Client: The target is a HAD family phosphatase from a Lachnospiraceae bacterium.

Target sequence: MWKELLDNTEAVLFDLDGTVVDSMWIWKDIDIEYFKKCGIDLPPAYQKEIEGLSFYETAVYTHDNYIPWVSVETLMDDWNEMAFEYYANTVKTKDYVREFLEYLRSREFKIGIVTSNSRILCHTTLKNNGLLGYFDCIITGETEGAGKPFPDVYINCARGLGVSCDKCLVFEDLVNGIIAGNRAGMTTVAIYDEYSKYQWDEKCSIADYNIMSYKEIADEVSCP

Starting nanobody: QVQLQESGGGLEQAGDSLRLSCAASGLTYSTFLSGWFRQAPGKEREFVAYIFRRSGRTYYTNSVKGRFTISRDNAKNTVYLQMNSLKPEDTAVYYCARLVGLGSLRGGDGFDYWGQGTQVTVSS

Consultant: Every complex discussed here is modeled, and every binding outcome is predicted rather than measured.

Client: Numbering sequentially along each chain, what does R54L+G107V do to the nanobody?

Consultant: It is strongly disfavored by the calculation, with no reliable placement on the target. In CDR2, Arg54 rests against target Thr74 and forms a salt bridge with Asp78, which leucine cannot do. Valine may also crowd CDR3, where Gly107 grazes target Ser54 and Phe55. Either swap could be responsible.

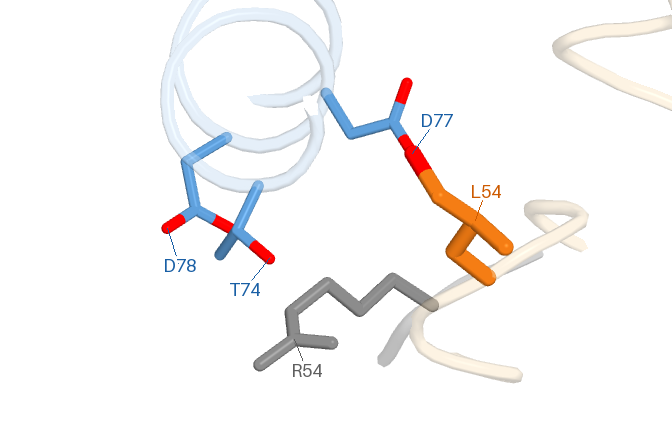
R54L beside target Thr74, Asp77 and Asp78, with the old side chain gray, the new one orange and target residues blue. Each close-up shows one of several predicted models, with close polar atoms joined by dashes; the text counts only contacts that most of the models share.

Client: What about L102R+R106M+G107L, all in CDR3?

Consultant: The calculation disfavors it, and its binding mode is uncertain. Binder Leu102 lies against target Ala83 and Leu121, nonpolar company for an arginine. Methionine, meanwhile, cannot reproduce the salt bridge from binder Arg106 to target Asp31.

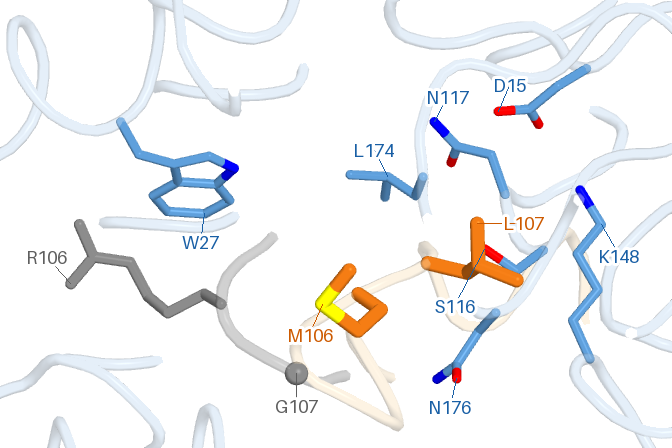
R106M and G107L laid onto the earlier pose, near target Trp27, Ser116 and Asn117.

Client: And F32L+R106H+D112N?

Consultant: This design is heavily disfavored. In CDR1, Phe32 contacts target Asn80 and Glu81, while in CDR3, Asp112 hydrogen-bonds to the target backbone at Arg119 and Ile120. Histidine probably lacks the reach and charge of binder Arg106, but without a dependable structure the cause stays open.

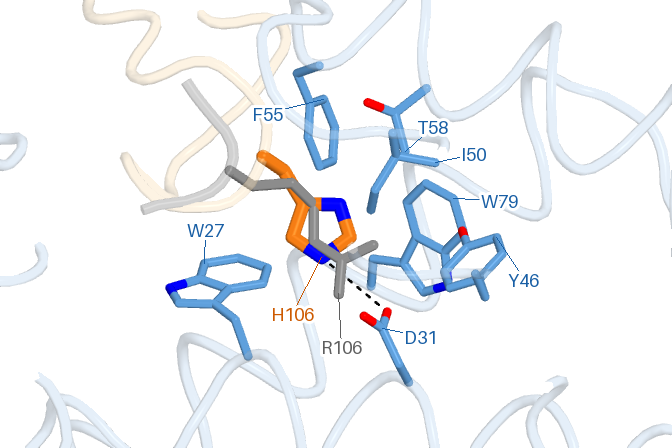
R106H among target Trp27, Asp31, Phe55 and Thr58.

Client: How does R54E+D112F fare?

Consultant: It is sharply disfavored, and no clear pose emerges. Glutamate would face a like charge in target Asp78, and a phenylalanine side chain cannot accept the hydrogen bonds that binder Asp112 does. Both plausibly hurt.

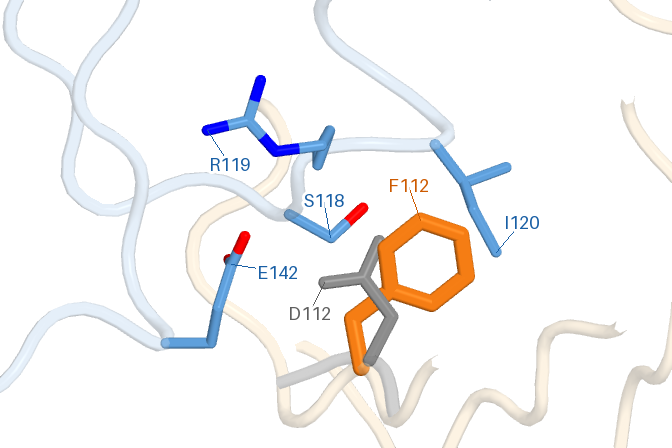
D112F laid onto the earlier pose, near target Arg119, Ile120 and Glu142.

Client: What happens with S104A?

Consultant: The calculation favors it, so it becomes the parent sequence. Ser104 in CDR3 has no consistent partner, whereas alanine nestles against target Ser116. Shedding a hydroxyl may make this position easier to bury.

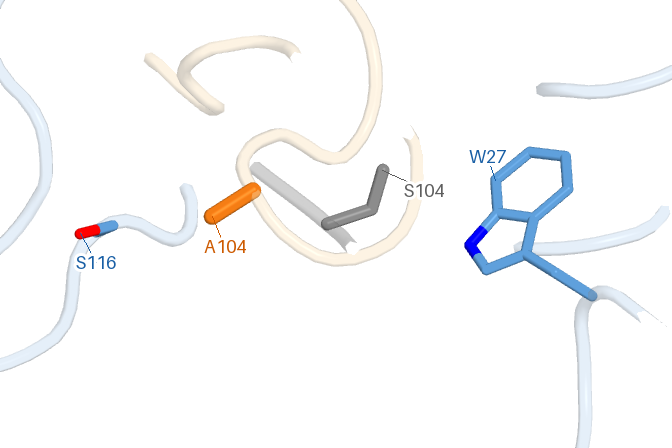
S104A with target Trp27 and Ser116.

Client: From there, R53Y?

Consultant: That swap is strongly disfavored, leaving no credible pose. Arg53 in CDR2 makes salt bridges with target Glu73 and Asp77. Tyrosine is neutral, so this lone change suggests that the acidic helix wants a positive partner.

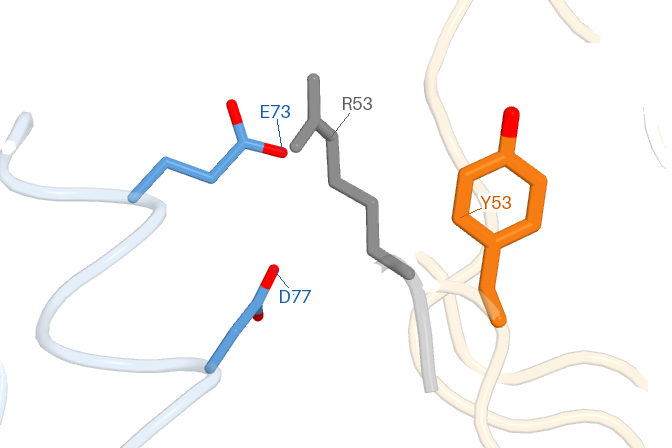
R53Y beside target Glu73 and Asp77.

Client: What does G103S+L105H give?

Consultant: A design the calculation heavily disfavors and cannot place reliably. In CDR3, Gly103 has no lasting contact, but Leu105 sits among target Asp17, Met24, Trp27 and Tyr87. In this parent sequence, the more polar histidine may disturb that packing, or serine may restrict the loop.

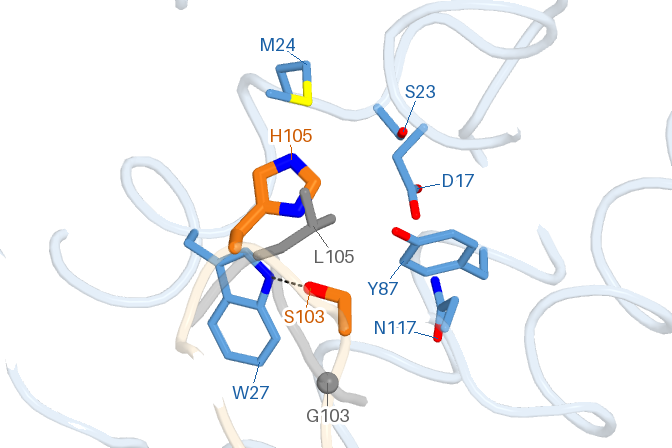
L105H and G103S near target Asp17, Met24, Trp27 and Tyr87.

Client: And R53Y+L99G+L105H?

Consultant: It is strongly disfavored too. Binder Tyr53 replaces neither salt bridge, and Gly99 in CDR3 gives up leucine's packing with target Phe84, Ser118 and Ile120. Binder His105 keeps target Asp17 and Met24 but loses Trp27 and Tyr87. The nanobody also shifts, so the losses may compound.

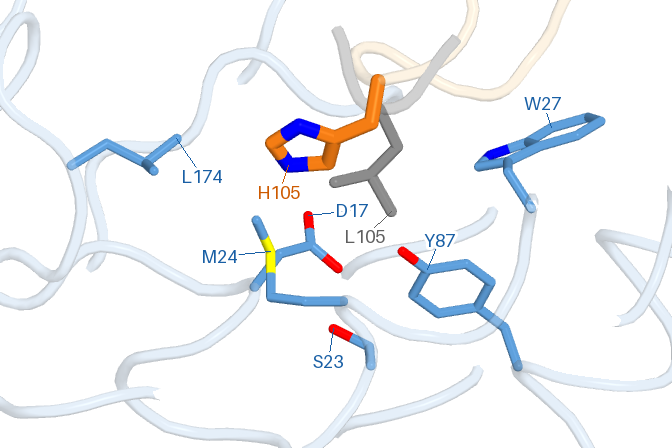
L105H with target Asp17, Met24, Trp27 and Tyr87.

Client: How about S30G+F52L+D112P?

Consultant: The calculation disfavors it. Position 30 in CDR1 stays marginal, but CDR2 trades the Phe52 ring, seated on target Glu81 and Phe84, for a leucine that only brushes target Ile120. In a shifted pose, binder Pro112 meets target Glu142 and lacks aspartate's hydrogen bonds. The new contacts apparently fail to compensate.

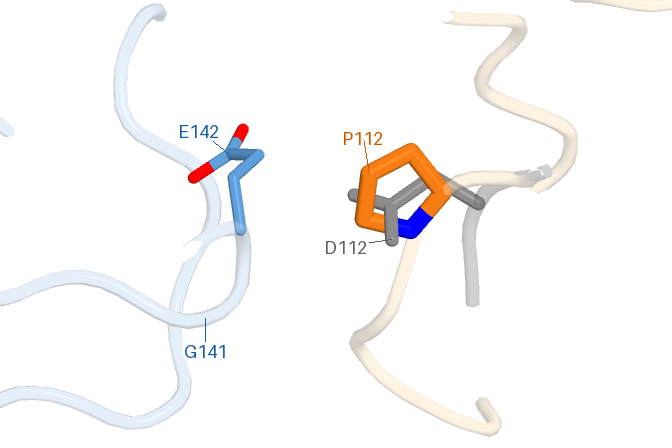
D112P near target Gly141 and Glu142, with the old binder laid onto the new pose.

Client: What of G108P?

Consultant: It is sharply disfavored. Binder Gly108 merely skims target Phe55, while proline contacts target Asp17 and makes a backbone hydrogen bond to Asn117. However, binder Leu105 loses target Asp17, Met24 and Trp27, suggesting that the rigid proline reshapes CDR3 at that leucine's expense.

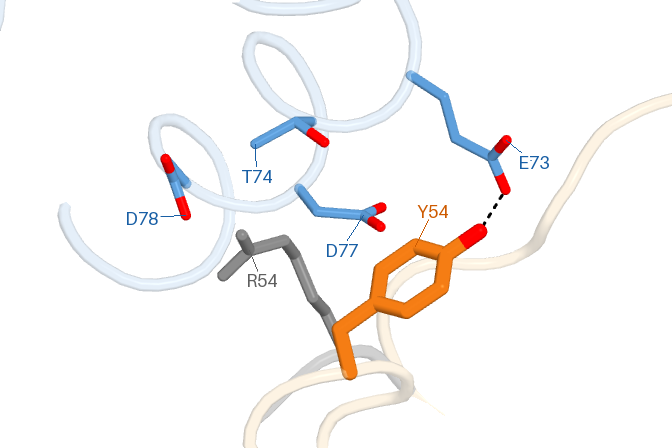
R54Y beside target Glu73, Thr74, Asp77 and Asp78.

Client: And R54Y+G101N, which comes just before that proline design, on the same parent sequence?

Consultant: The calculation strongly disfavors it, with no trustworthy pose. Tyrosine cannot keep the salt bridge from binder Arg54 to target Asp78, and asparagine may crowd the spot where binder Gly101 grazes target Asn80. Unlike with G108P, neither swap can be singled out.

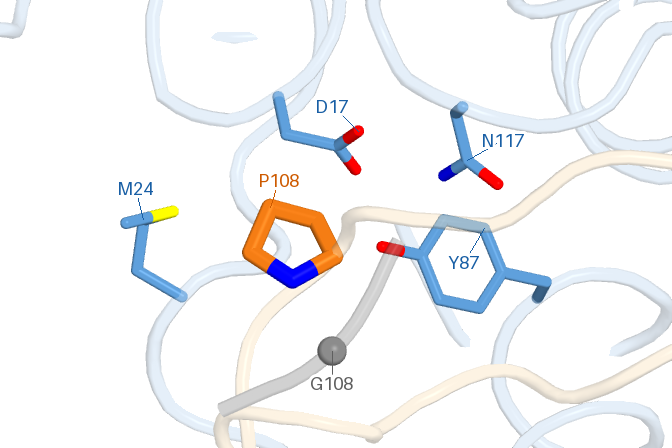
G108P near target Asp17, Met24 and Asn117, with the old binder laid onto the new pose.

Client: What does G101F do?

Consultant: It is disfavored. The new CDR3 ring reaches target Phe55 and Met76, but Tyr59 in CDR2 loses its hydrogen bond and packing with target Glu85. Added bulk may unsettle the fit elsewhere.

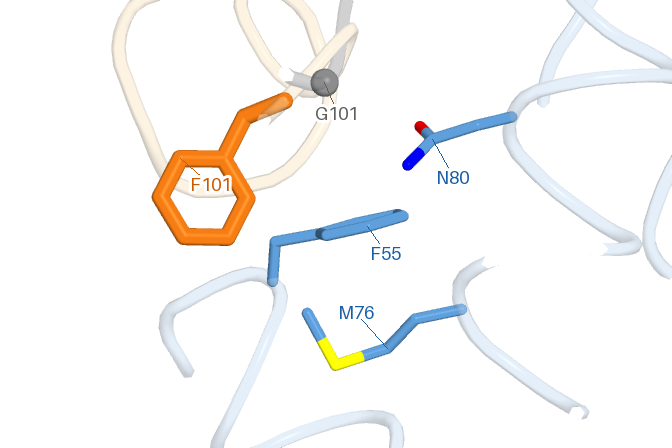
G101F with target Phe55, Met76 and Asn80.

Client: And G103S+L105H+D109R?

Consultant: This design is favored by the calculation and becomes the parent sequence. Binder Ser103 hydrogen-bonds to target Trp27, and binder His105 to target Asp17 while still touching Met24. The pose moves, bringing binder Tyr29 onto target Tyr56 and taking binder Leu33 and Tyr50 off target Phe84.

Only D109R separates this from the heavily disfavored G103S+L105H, so it makes the difference in this combination. Its contacts do not explain why: aspartate just brushes target Ser116, and arginine just brushes target Gly141.

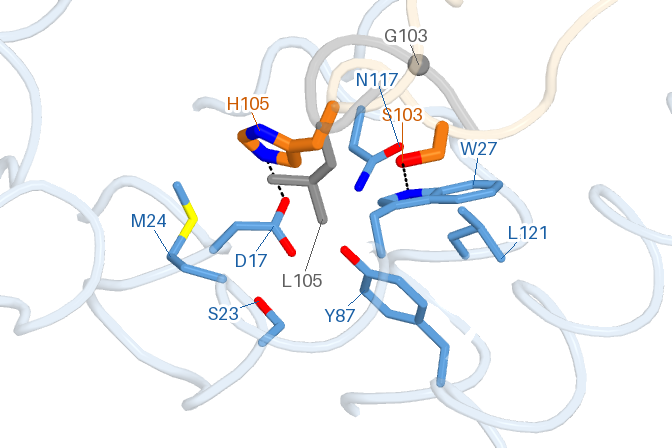
L105H and G103S among target Asp17, Met24, Trp27 and Asn117.

Client: How does Y59F+L99G compare?

Consultant: The calculation favors it, and both swaps carry forward. Binder residue 59 moves from target Ile120 to Phe84, a suitable aromatic partner. Binder Leu99 now only grazes target Glu142, so removing its side chain probably costs little. Elsewhere, binder Ser55 gains a hydrogen bond to target Glu81, though neither swap can claim sole credit.

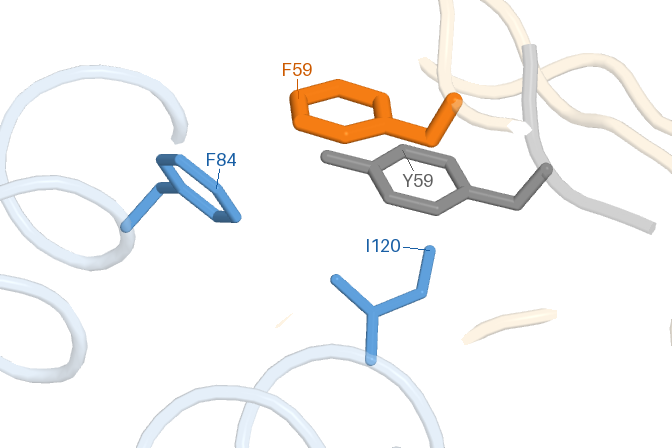
Y59F beside target Phe84 and Ile120.

Client: And S34M+F59E?

Consultant: Also favored, giving a new parent sequence. Binder Glu59 exchanges packing against target Phe84 for a salt bridge with Lys127. That is the likelier explanation, since position 34 in CDR1 has no stable target contact before or after, but methionine could help indirectly.

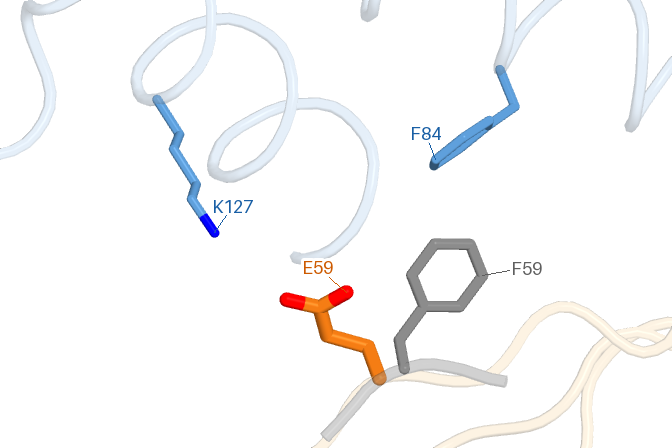
F59E with target Phe84 and Lys127.

Client: What about R53S+V100G+L102F?

Consultant: It is strongly disfavored. Binder Ser53 loses the salt bridges to target Glu73 and Asp77, and binder Gly100 loses valine's contact with target Met76. Binder Phe102 retains leucine's contacts, so the other swaps look more suspect. Binder Phe32 also comes away from target Asn80 and Glu81.

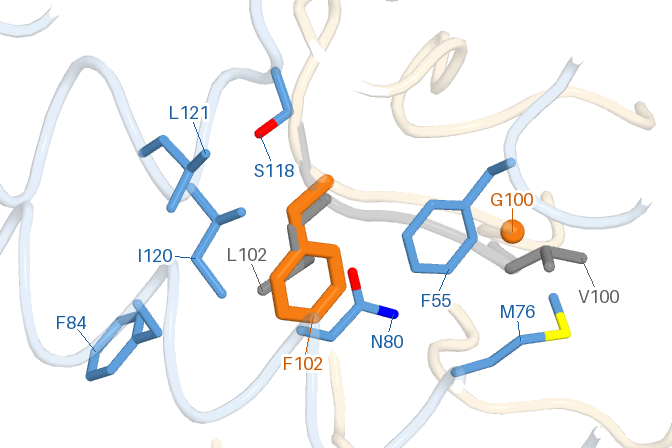
L102F and V100G near target Met76, Asn80, Ile120 and Leu121.

Client: Which design comes out best overall?

Consultant: The one carrying S34M+Y59E+L99G+G103S+S104A+L105H+D109R. The calculation strongly favors it over the start and predicts a well-defined interface.

Its sequence: QVQLQESGGGLEQAGDSLRLSCAASGLTYSTFLMGWFRQAPGKEREFVAYIFRRSGRTEYTNSVKGRFTISRDNAKNTVYLQMNSLKPEDTAVYYCARGVGLSAHRGGRGFDYWGQGTQVTVSS

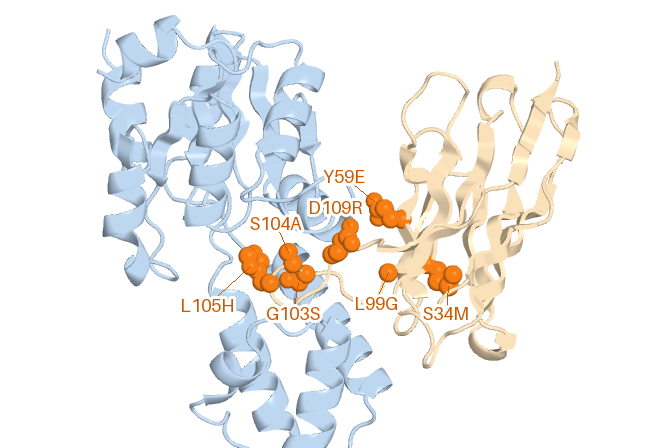
The whole final complex, with the target pale blue, the binder pale orange and side chains that differ from the start as orange spheres.

Client: So what does this target want from a binder?

Consultant: The predictions favor arginines at binder positions 53 and 54, facing target Glu73, Asp77 and Asp78, and at 106, pairing with target Asp31. Every design replacing one is disfavored, though only position 53 is changed alone. They also favor nonpolar packing from binder Leu33, Phe52 and Leu102 around target Ile120, and from binder Val100 on target Met76, plus an acid at 59 opposite target Lys127.

In CDR3, they favor a small alanine at 104, and the hydrogen-bonding Ser103 and His105 when Arg109 accompanies them. They argue against proline at 108, a bulky ring at 101, and giving up the positive charges that face the acidic helix.